# Editing a minibinder against a GST N-terminal domain-containing protein from Colwelliaceae

Target sequence: MSKSSYALYHKVHCPYCRQVIAAMKTSNVVLELRDTEKNLAFNKELIEQGGKKQVPCLKITENGQESWLYESGDIINYLNKIA

Starting binder sequence: SDEIDQFSLEDLRYIVADSLEDFQEDGKLNAGGELVDVDAFADYLVENEESPPAREMIRALMAYHEHGDEAAFFAVRREHPELIRAYRRWVRER

Predicted starting complex, target first:
Amino acid sequence: MSKSSYALYHKVHCPYCRQVIAAMKTSNVVLELRDTEKNLAFNKELIEQGGKKQVPCLKITENGQESWLYESGDIINYLNKIA
Amino acid sequence: SDEIDQFSLEDLRYIVADSLEDFQEDGKLNAGGELVDVDAFADYLVENEESPPAREMIRALMAYHEHGDEAAFFAVRREHPELIRAYRRWVRER
């Protein structure tokens, strides 16, 4: 069994972020929600580690390996694939 | 398909304003010396979203918001200089 965890960097009022959260609820995938407006440390992580300021962005940790997936459509496709 | 029609005007305004704020923070909103107020310009664009130049700008700002694509914003400004003039007239008349 691989160990996987997922964190969604988002803004509450962002329509694209809302679309990803809706897809999360139908996929039964557990995402940690990281609000970049309420916690500037999350915004800093997104920019410095992810490489772009855009939200939504999904941080994927698999067996200690991190990757950063941008763009709401790509994130939704990914969530559907792992569901 | 036209992505603009997938969103309420409130959501469109959020997306447009959010992108414009990034351009402003990066010093790129007023390239060429023209002053543009983020909130006023977002209001103008959404109120005139049926106008082709305004729709092109909304599309460019949506592309920036989703993909970080800056090029479309500058292309629309270059190709539609009448957009900023119409915006400035709208501001004066309010």
């Amino acid at each position: 069994m691989s160990k996987s965890s997922y964190a969604l960097y988002h803004k509450v009022h962002c329509p694209y972020c809302r679309q990803v959260i809706a897809a999360m609820k139908t996929s039964n995938v557990v995402l940690e929600l990281r609000d970049t407006e309420k916690n500037l440390a999350f915004n800093k992580e997104l920019i410095e580690q992810g490489g772009k300021k855009q939200v939504p962005c999904l941080k994927i940790t698999e067996n200690g390996q991190e990757s950063w997936l941008y763009e709401s459509g790509d994130i939704i496709n990914y969530l559907n694939k792992i569901a | 398909s036209d992505e603009i029609d997938q969103f309420s005007l409130e959501d469109l305004r959020y997306i447009v304003a959010d992108s414009l704020e990034d351009f402003q923070e990066d010093g790129k909103l007023n390239a060429g010396g023209e002053l543009v107020d983020v909130d006023a310009f977002a209001d103008y664009l959404v109120e005139n979203e049926e106008s082709p130049p305004a729709r092109e700008m909304i599309r460019a700002l949506m592309a920036y918001h989703e993909h970080g694509d800056e090029a479309a914003f500058f292309a629309v400004r270059r190709e539609h200089p009448e957009l900023i003039r119409a915006y400035r007239r709208w501001v004066r008349e309010r």

All structures and binding effects described here were computed, and none was measured.

## D11R

Let's talk about D11R, which was predicted to hurt binding badly. In the starting design, D11 on binder helix 1 lay against target P15 and formed a salt bridge with target R18. The arginine candidate could not be placed reliably on the target. The likely cause was that the edit turned an attraction between opposite charges into a repulsion between positive ones.

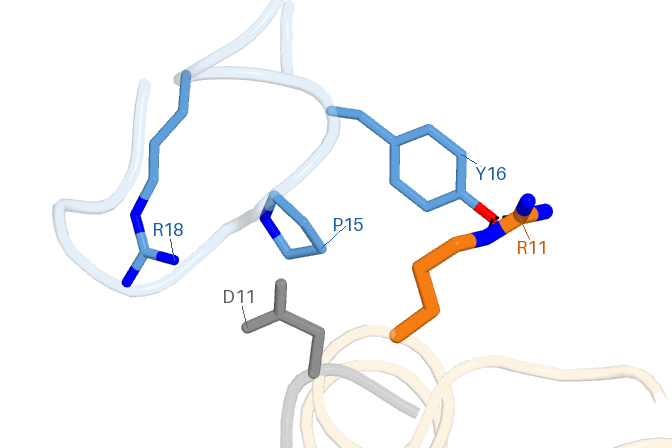
D11R near target P15, Y16 and R18, with the old side chain in gray, the new one in orange and target residues in blue. Throughout, dashed lines are the polar contacts of just the one model drawn; the discussion ignores those that don't recur across predictions.

## D11F+D22N

Here's what D11F+D22N did to this binder: it lowered predicted affinity sharply. Phenylalanine removed the charge that paired with target R18, while asparagine neutralized a residue that only grazed target K53 and Q54. No trustworthy complex emerged. I would suspect the lost salt bridge, although this candidate did not separate the two edits.

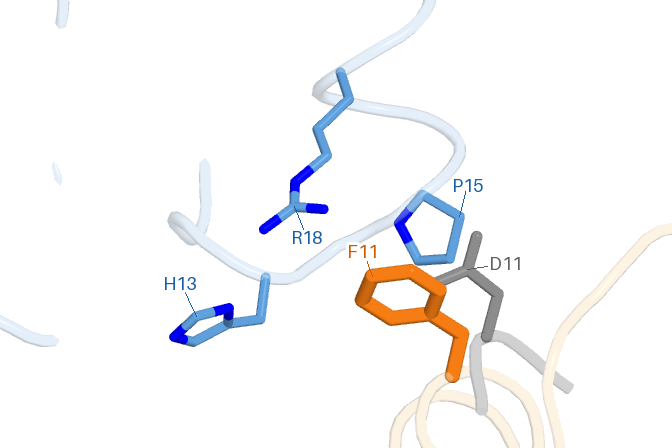
D11F with target H13, P15 and R18.

## D22E

Following D22E, the modelled complex was less stable. Glutamate kept the negative charge and added a methylene, and it rested against target K53, where aspartate had only skimmed K53 and Q54. That closer contact did not explain the loss. The starting sequence remained the best design so far.

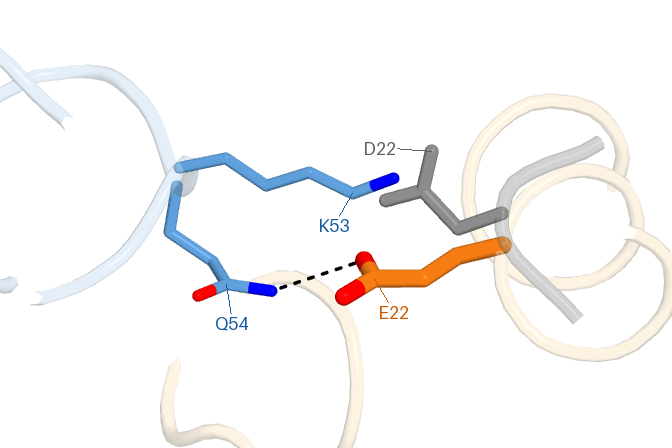
D22E beside target K53 and Q54.

## H65Q+E66D

The sequence containing H65Q+E66D was predicted to bind more tightly. Both positions, on binder helix 3, stayed against target Y16. D66 also retained the hydrogen bond to target S72 and added one to that residue's backbone. The shorter acid may have held its carboxylate in a better position, but neither edit was tested alone. Both were carried forward.

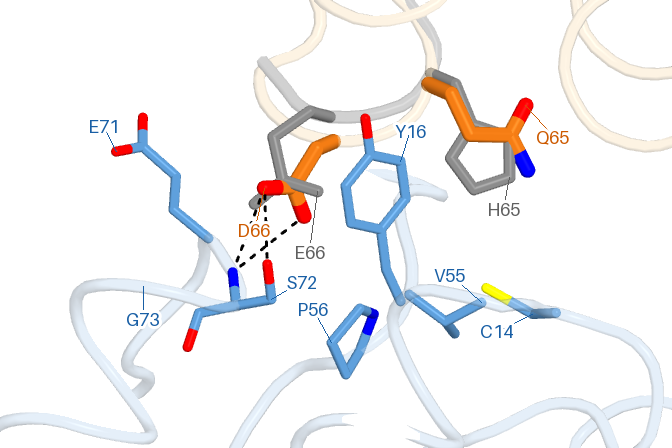
H65Q+E66D among target C14, Y16, V55, P56, E71, S72 and G73.

## Q65W

When Q65W was applied to the best design so far, predicted binding went down steeply. Binder Q65 had leaned on target Y16, and with tryptophan there was no dependable binding arrangement. Histidine and glutamine had both fitted here, so the much larger indole probably ran out of room. Q65 stayed.

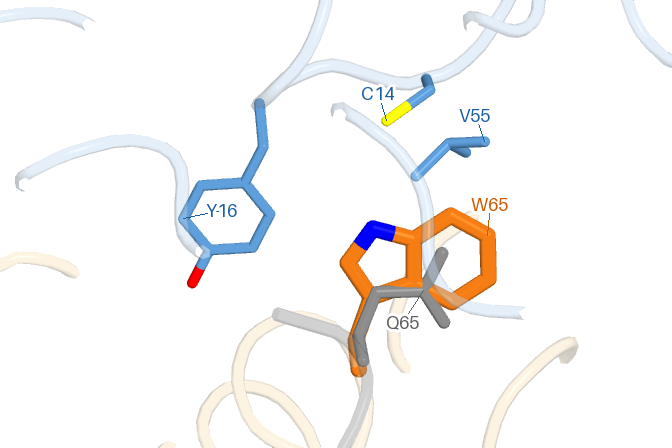
Q65W with target C14, Y16 and V55.

## Y64H+H67D

Next came Y64H+H67D, which hurt predicted binding. Binder position 64 remained at the fringe of target Q54. H67 had hydrogen-bonded to target E71; D67 still touched E71 but lost that bond, gaining a salt bridge and a backbone hydrogen bond with target K52. Binder Q65 also came away from target Y16. Those losses, along with placing an acid beside E71, may have outweighed the gains, and the pair was dropped.

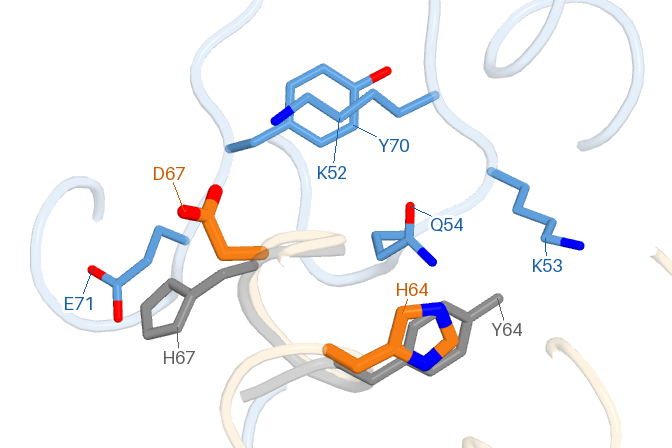
Y64H+H67D near target K52, K53, Q54, Y70 and E71.

## F7L+Y64F

Here's what F7L+Y64F did: it greatly reduced computed affinity. F7, in the loop before binder helix 1, had covered target P15 and Y16, whereas leucine only brushed target Q19. F64 made marginal contact with target Q54. Elsewhere, binder D22 settled against target K53, and binder H67 lost its hydrogen bond to target E71. This candidate alone could not assign blame, and neither edit was kept.

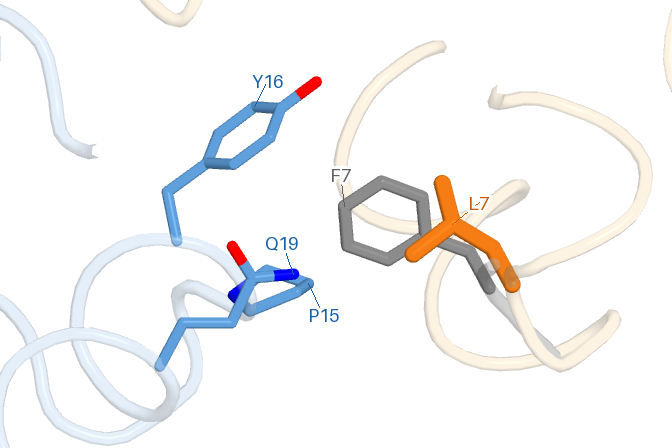
The F7L edit of the pair, with target P15, Y16 and Q19.

## F7L

Following F7L alone, the predicted complex was far less stable. Leucine lost target Y16 and scarcely reached target P15, so this edit was enough for a large loss without Y64F. Flat aromatic rings stack well on proline and tyrosine, and a branched aliphatic side chain apparently could not substitute.

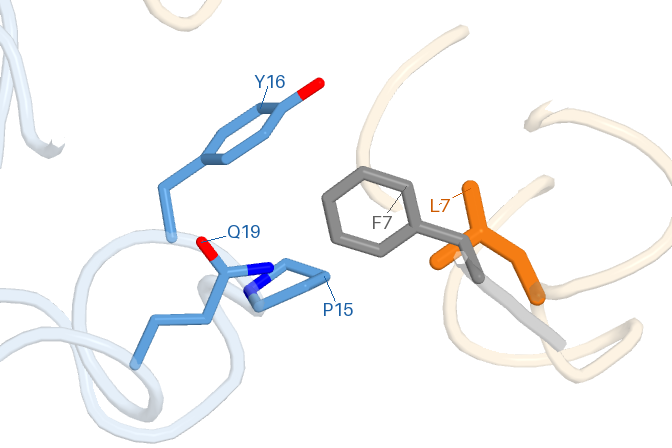
F7L on its own, with target P15, Y16 and Q19.

## F7Y

The sequence containing F7Y bound much more loosely in the prediction. Tyrosine stayed on target P15 and hydrogen-bonded to target Q19, but gave up target Y16. Accommodating the hydroxyl may have shifted the ring. Leucine and tyrosine both lost Y16, which suggested that spanning P15 and Y16 together was what mattered. F7 was retained.

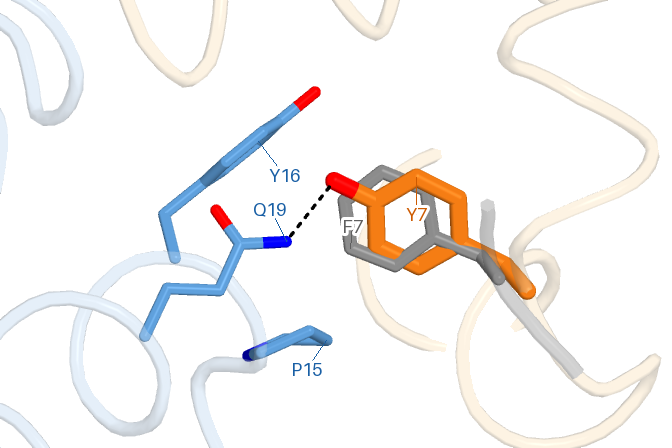
F7Y beside target P15, Y16 and Q19.

## D11W+G68Q

With D11W+G68Q applied, expected binding fell a long way, and the binder had no well-defined position on the target. Tryptophan could not replace the salt bridge from binder D11 to target R18. Glutamine replaced a flexible loop glycine that had lightly touched target Q54. Either edit could have contributed, though the result matched the earlier replacements of D11.

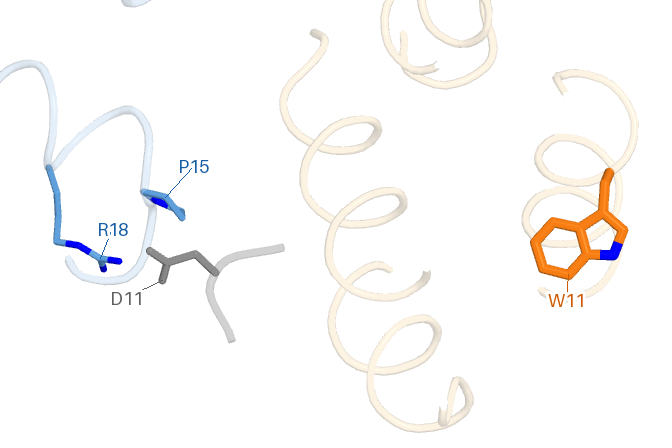
D11W, overlaid on the earlier design's pose, with target P15 and R18.

## F7W+D11Q

Let's look at F7W+D11Q. It was predicted to damage binding severely, leaving no reliable contacts to inspect. Tryptophan enlarged the ring that had sat on target P15 and Y16, and glutamine offered target R18 a neutral amide in place of an acid. Crowding and lost charge pairing were both plausible causes.

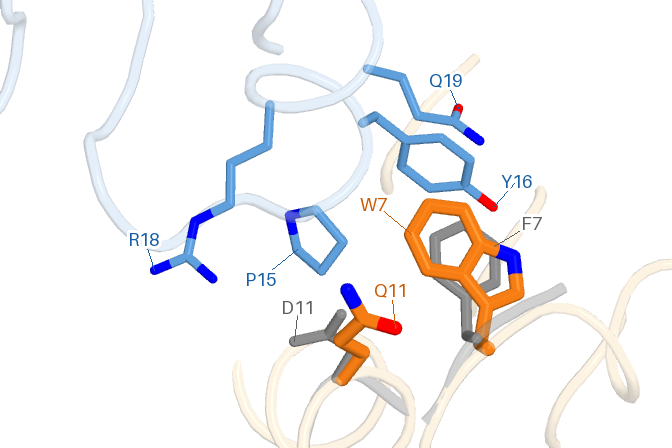
F7W+D11Q with target P15, Y16, R18 and Q19.

## H67Y+G68H

As for H67Y+G68H, it cut predicted affinity drastically. Binder H67 had touched and hydrogen-bonded to target E71, with G68 just within reach of target Q54. The candidate gave no credible docked structure. Extra bulk at the end of helix 3, or the loss of glycine's backbone freedom, might have been responsible. The best design so far still carried only H65Q+E66D.

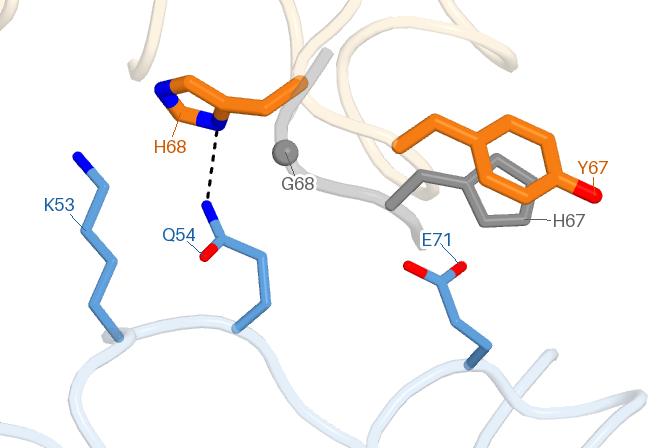
H67Y+G68H near target K53, Q54 and E71.

## Y14W

Following Y14W, the modelled complex was more stable. On binder helix 1, tyrosine had lain across target H13, C14 and P15. Tryptophan kept those contacts and extended to target K11, so its broader ring probably buried more surface. The gain came even though binder D18 now sat close to the like-charged target E37. Y14W was carried forward.

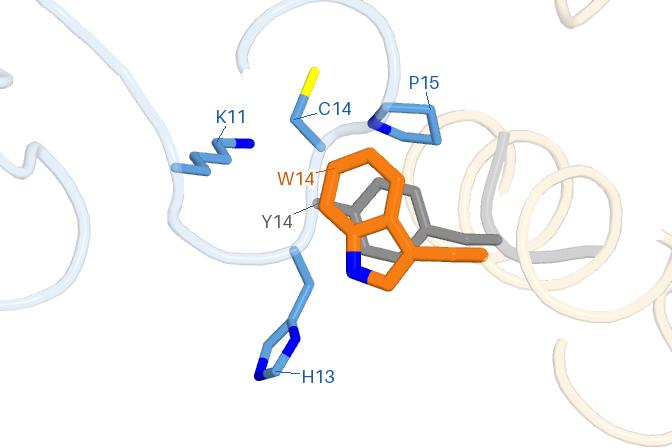
Y14W against target K11, H13, C14 and P15.

## M62S

The candidate containing M62S was computed to bind more tightly. Methionine and serine alike made only glancing contact with target Y16 from binder helix 3, so the local contacts offered no explanation. A hydrogen bond appeared between binder Q6 and target Q19, perhaps because the smaller side chain let the binder settle differently. The edit was kept.

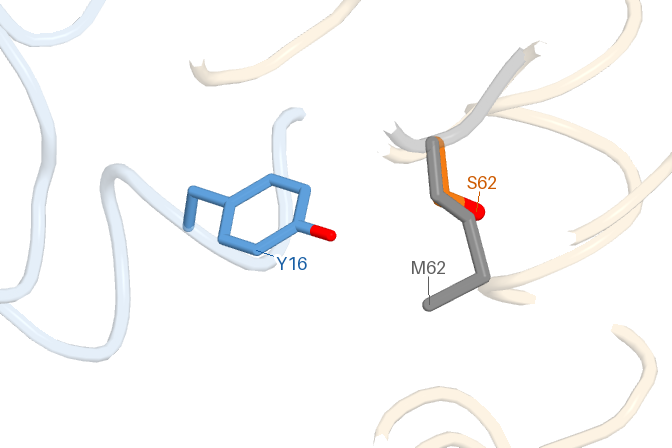
M62S with target Y16.

## A63R

When A63R was added, predicted binding went up. Neither alanine nor arginine at this helix 3 position had lasting contact with the target. Elsewhere, binder D22 came to rest on target K53, binder D66 on target S72, and binder H67 gained a backbone hydrogen bond to target K52. The benefit seemed indirect, possibly from a change in how the helices sat. A63R joined the best design so far.

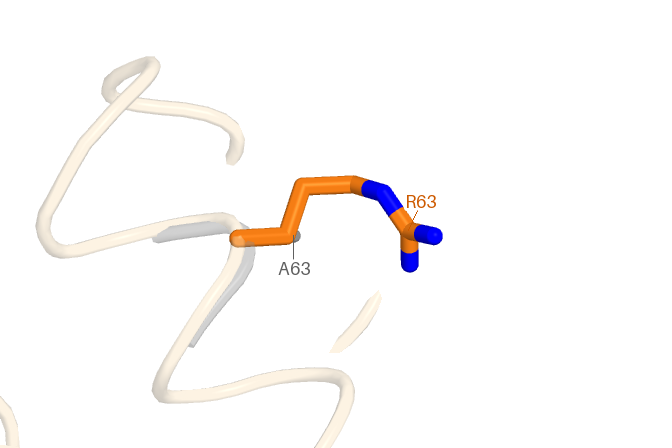
A63R, with no target residue close enough to be drawn.

## Y64F

Let's talk about Y64F alone, which left predicted binding about the same. By this stage, binder Y64 made both a backbone and a side-chain hydrogen bond with target Q54. Phenylalanine, lacking the hydroxyl, kept only the backbone bond. The other bond apparently added little, as often happens when water can take its place. Y64 stayed.

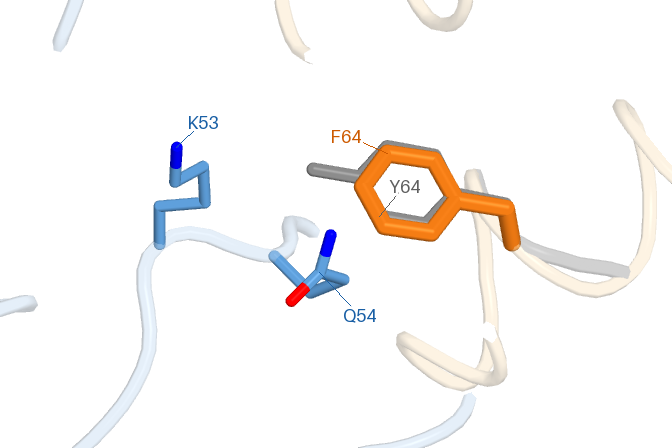
Y64F beside target K53 and Q54.

## D11Y

Here's what D11Y did: it lowered expected affinity by a wide margin. Aspartate had touched target P15 and paired with target R18, while the tyrosine candidate found no convincing placement. Although an aromatic ring can suit proline, this position seemed to need the negative charge, the small size, or both. The edit was discarded.

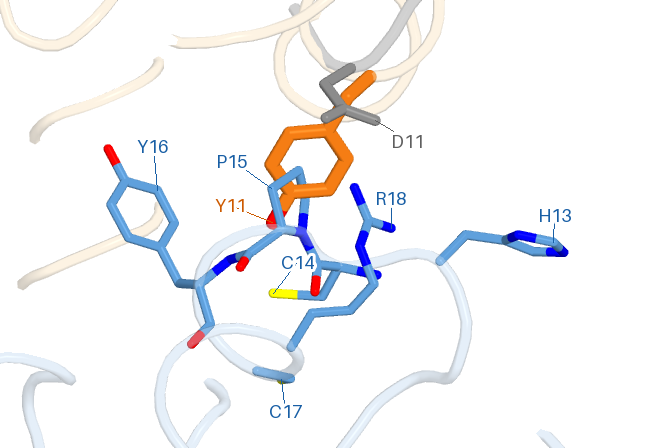
D11Y, overlaid on the earlier design's pose, with target H13, C14, P15, Y16, C17 and R18.

## D22L

Following D22L, the predicted complex was about equally stable. Leucine rested on target K53 as aspartate had, presumably along the lysine's hydrocarbon stretch, so charge did not appear essential here. Binder Y64 lost a hydrogen bond to target Q54, again without a clear cost. The edit was not adopted.

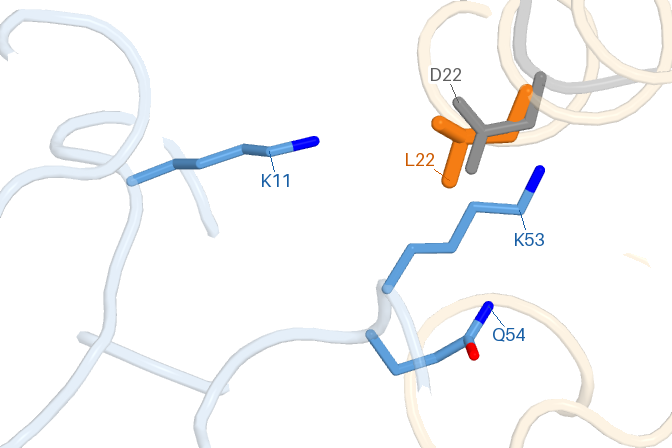
D22L near target K11, K53 and Q54.

## The final design and what this target wanted

The best design overall carried Y14W+M62S+A63R+H65Q+E66D. It was predicted to bind far better than the start, with a confidently modelled interface.

Final binder sequence: SDEIDQFSLEDLRWIVADSLEDFQEDGKLNAGGELVDVDAFADYLVENEESPPAREMIRALSRYQDHGDEAAFFAVRREHPELIRAYRRWVRER

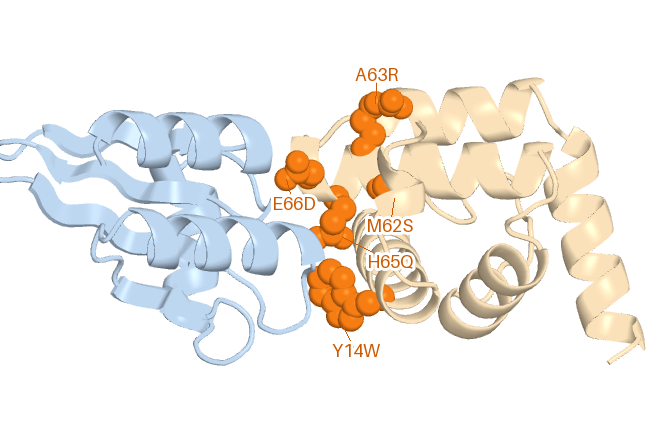
The whole final complex, with the target in pale blue, the binder in pale orange and side chains that differ from the start as orange spheres.

The predictions favored aromatic coverage around target P15: phenylalanine at binder position 7, also reaching target Y16, and tryptophan at 14, stretching to target K11, with binder I15 alongside. They favored aspartate at 11, paired with target R18. Binder D18 and D26 formed further salt bridges with target K11 and K53, but were never edited.

On helix 3, the preferred combination was binder Q65 against target Y16, D66 hydrogen-bonded to target S72, and H67 bonded to target E71 and K52. Binder S62 and R63 seemed to help indirectly, while phenylalanine at 64 and leucine at 22 were tolerated.

The predictions argued against replacing binder D11 or F7, since every candidate that did so fared far worse. They also disfavored tryptophan at 65, glutamate at 22, and the pairs Y64H+H67D and H67Y+G68H. A new hydrogen bond or salt bridge did not rescue the candidates that gave up a contact with target Y16.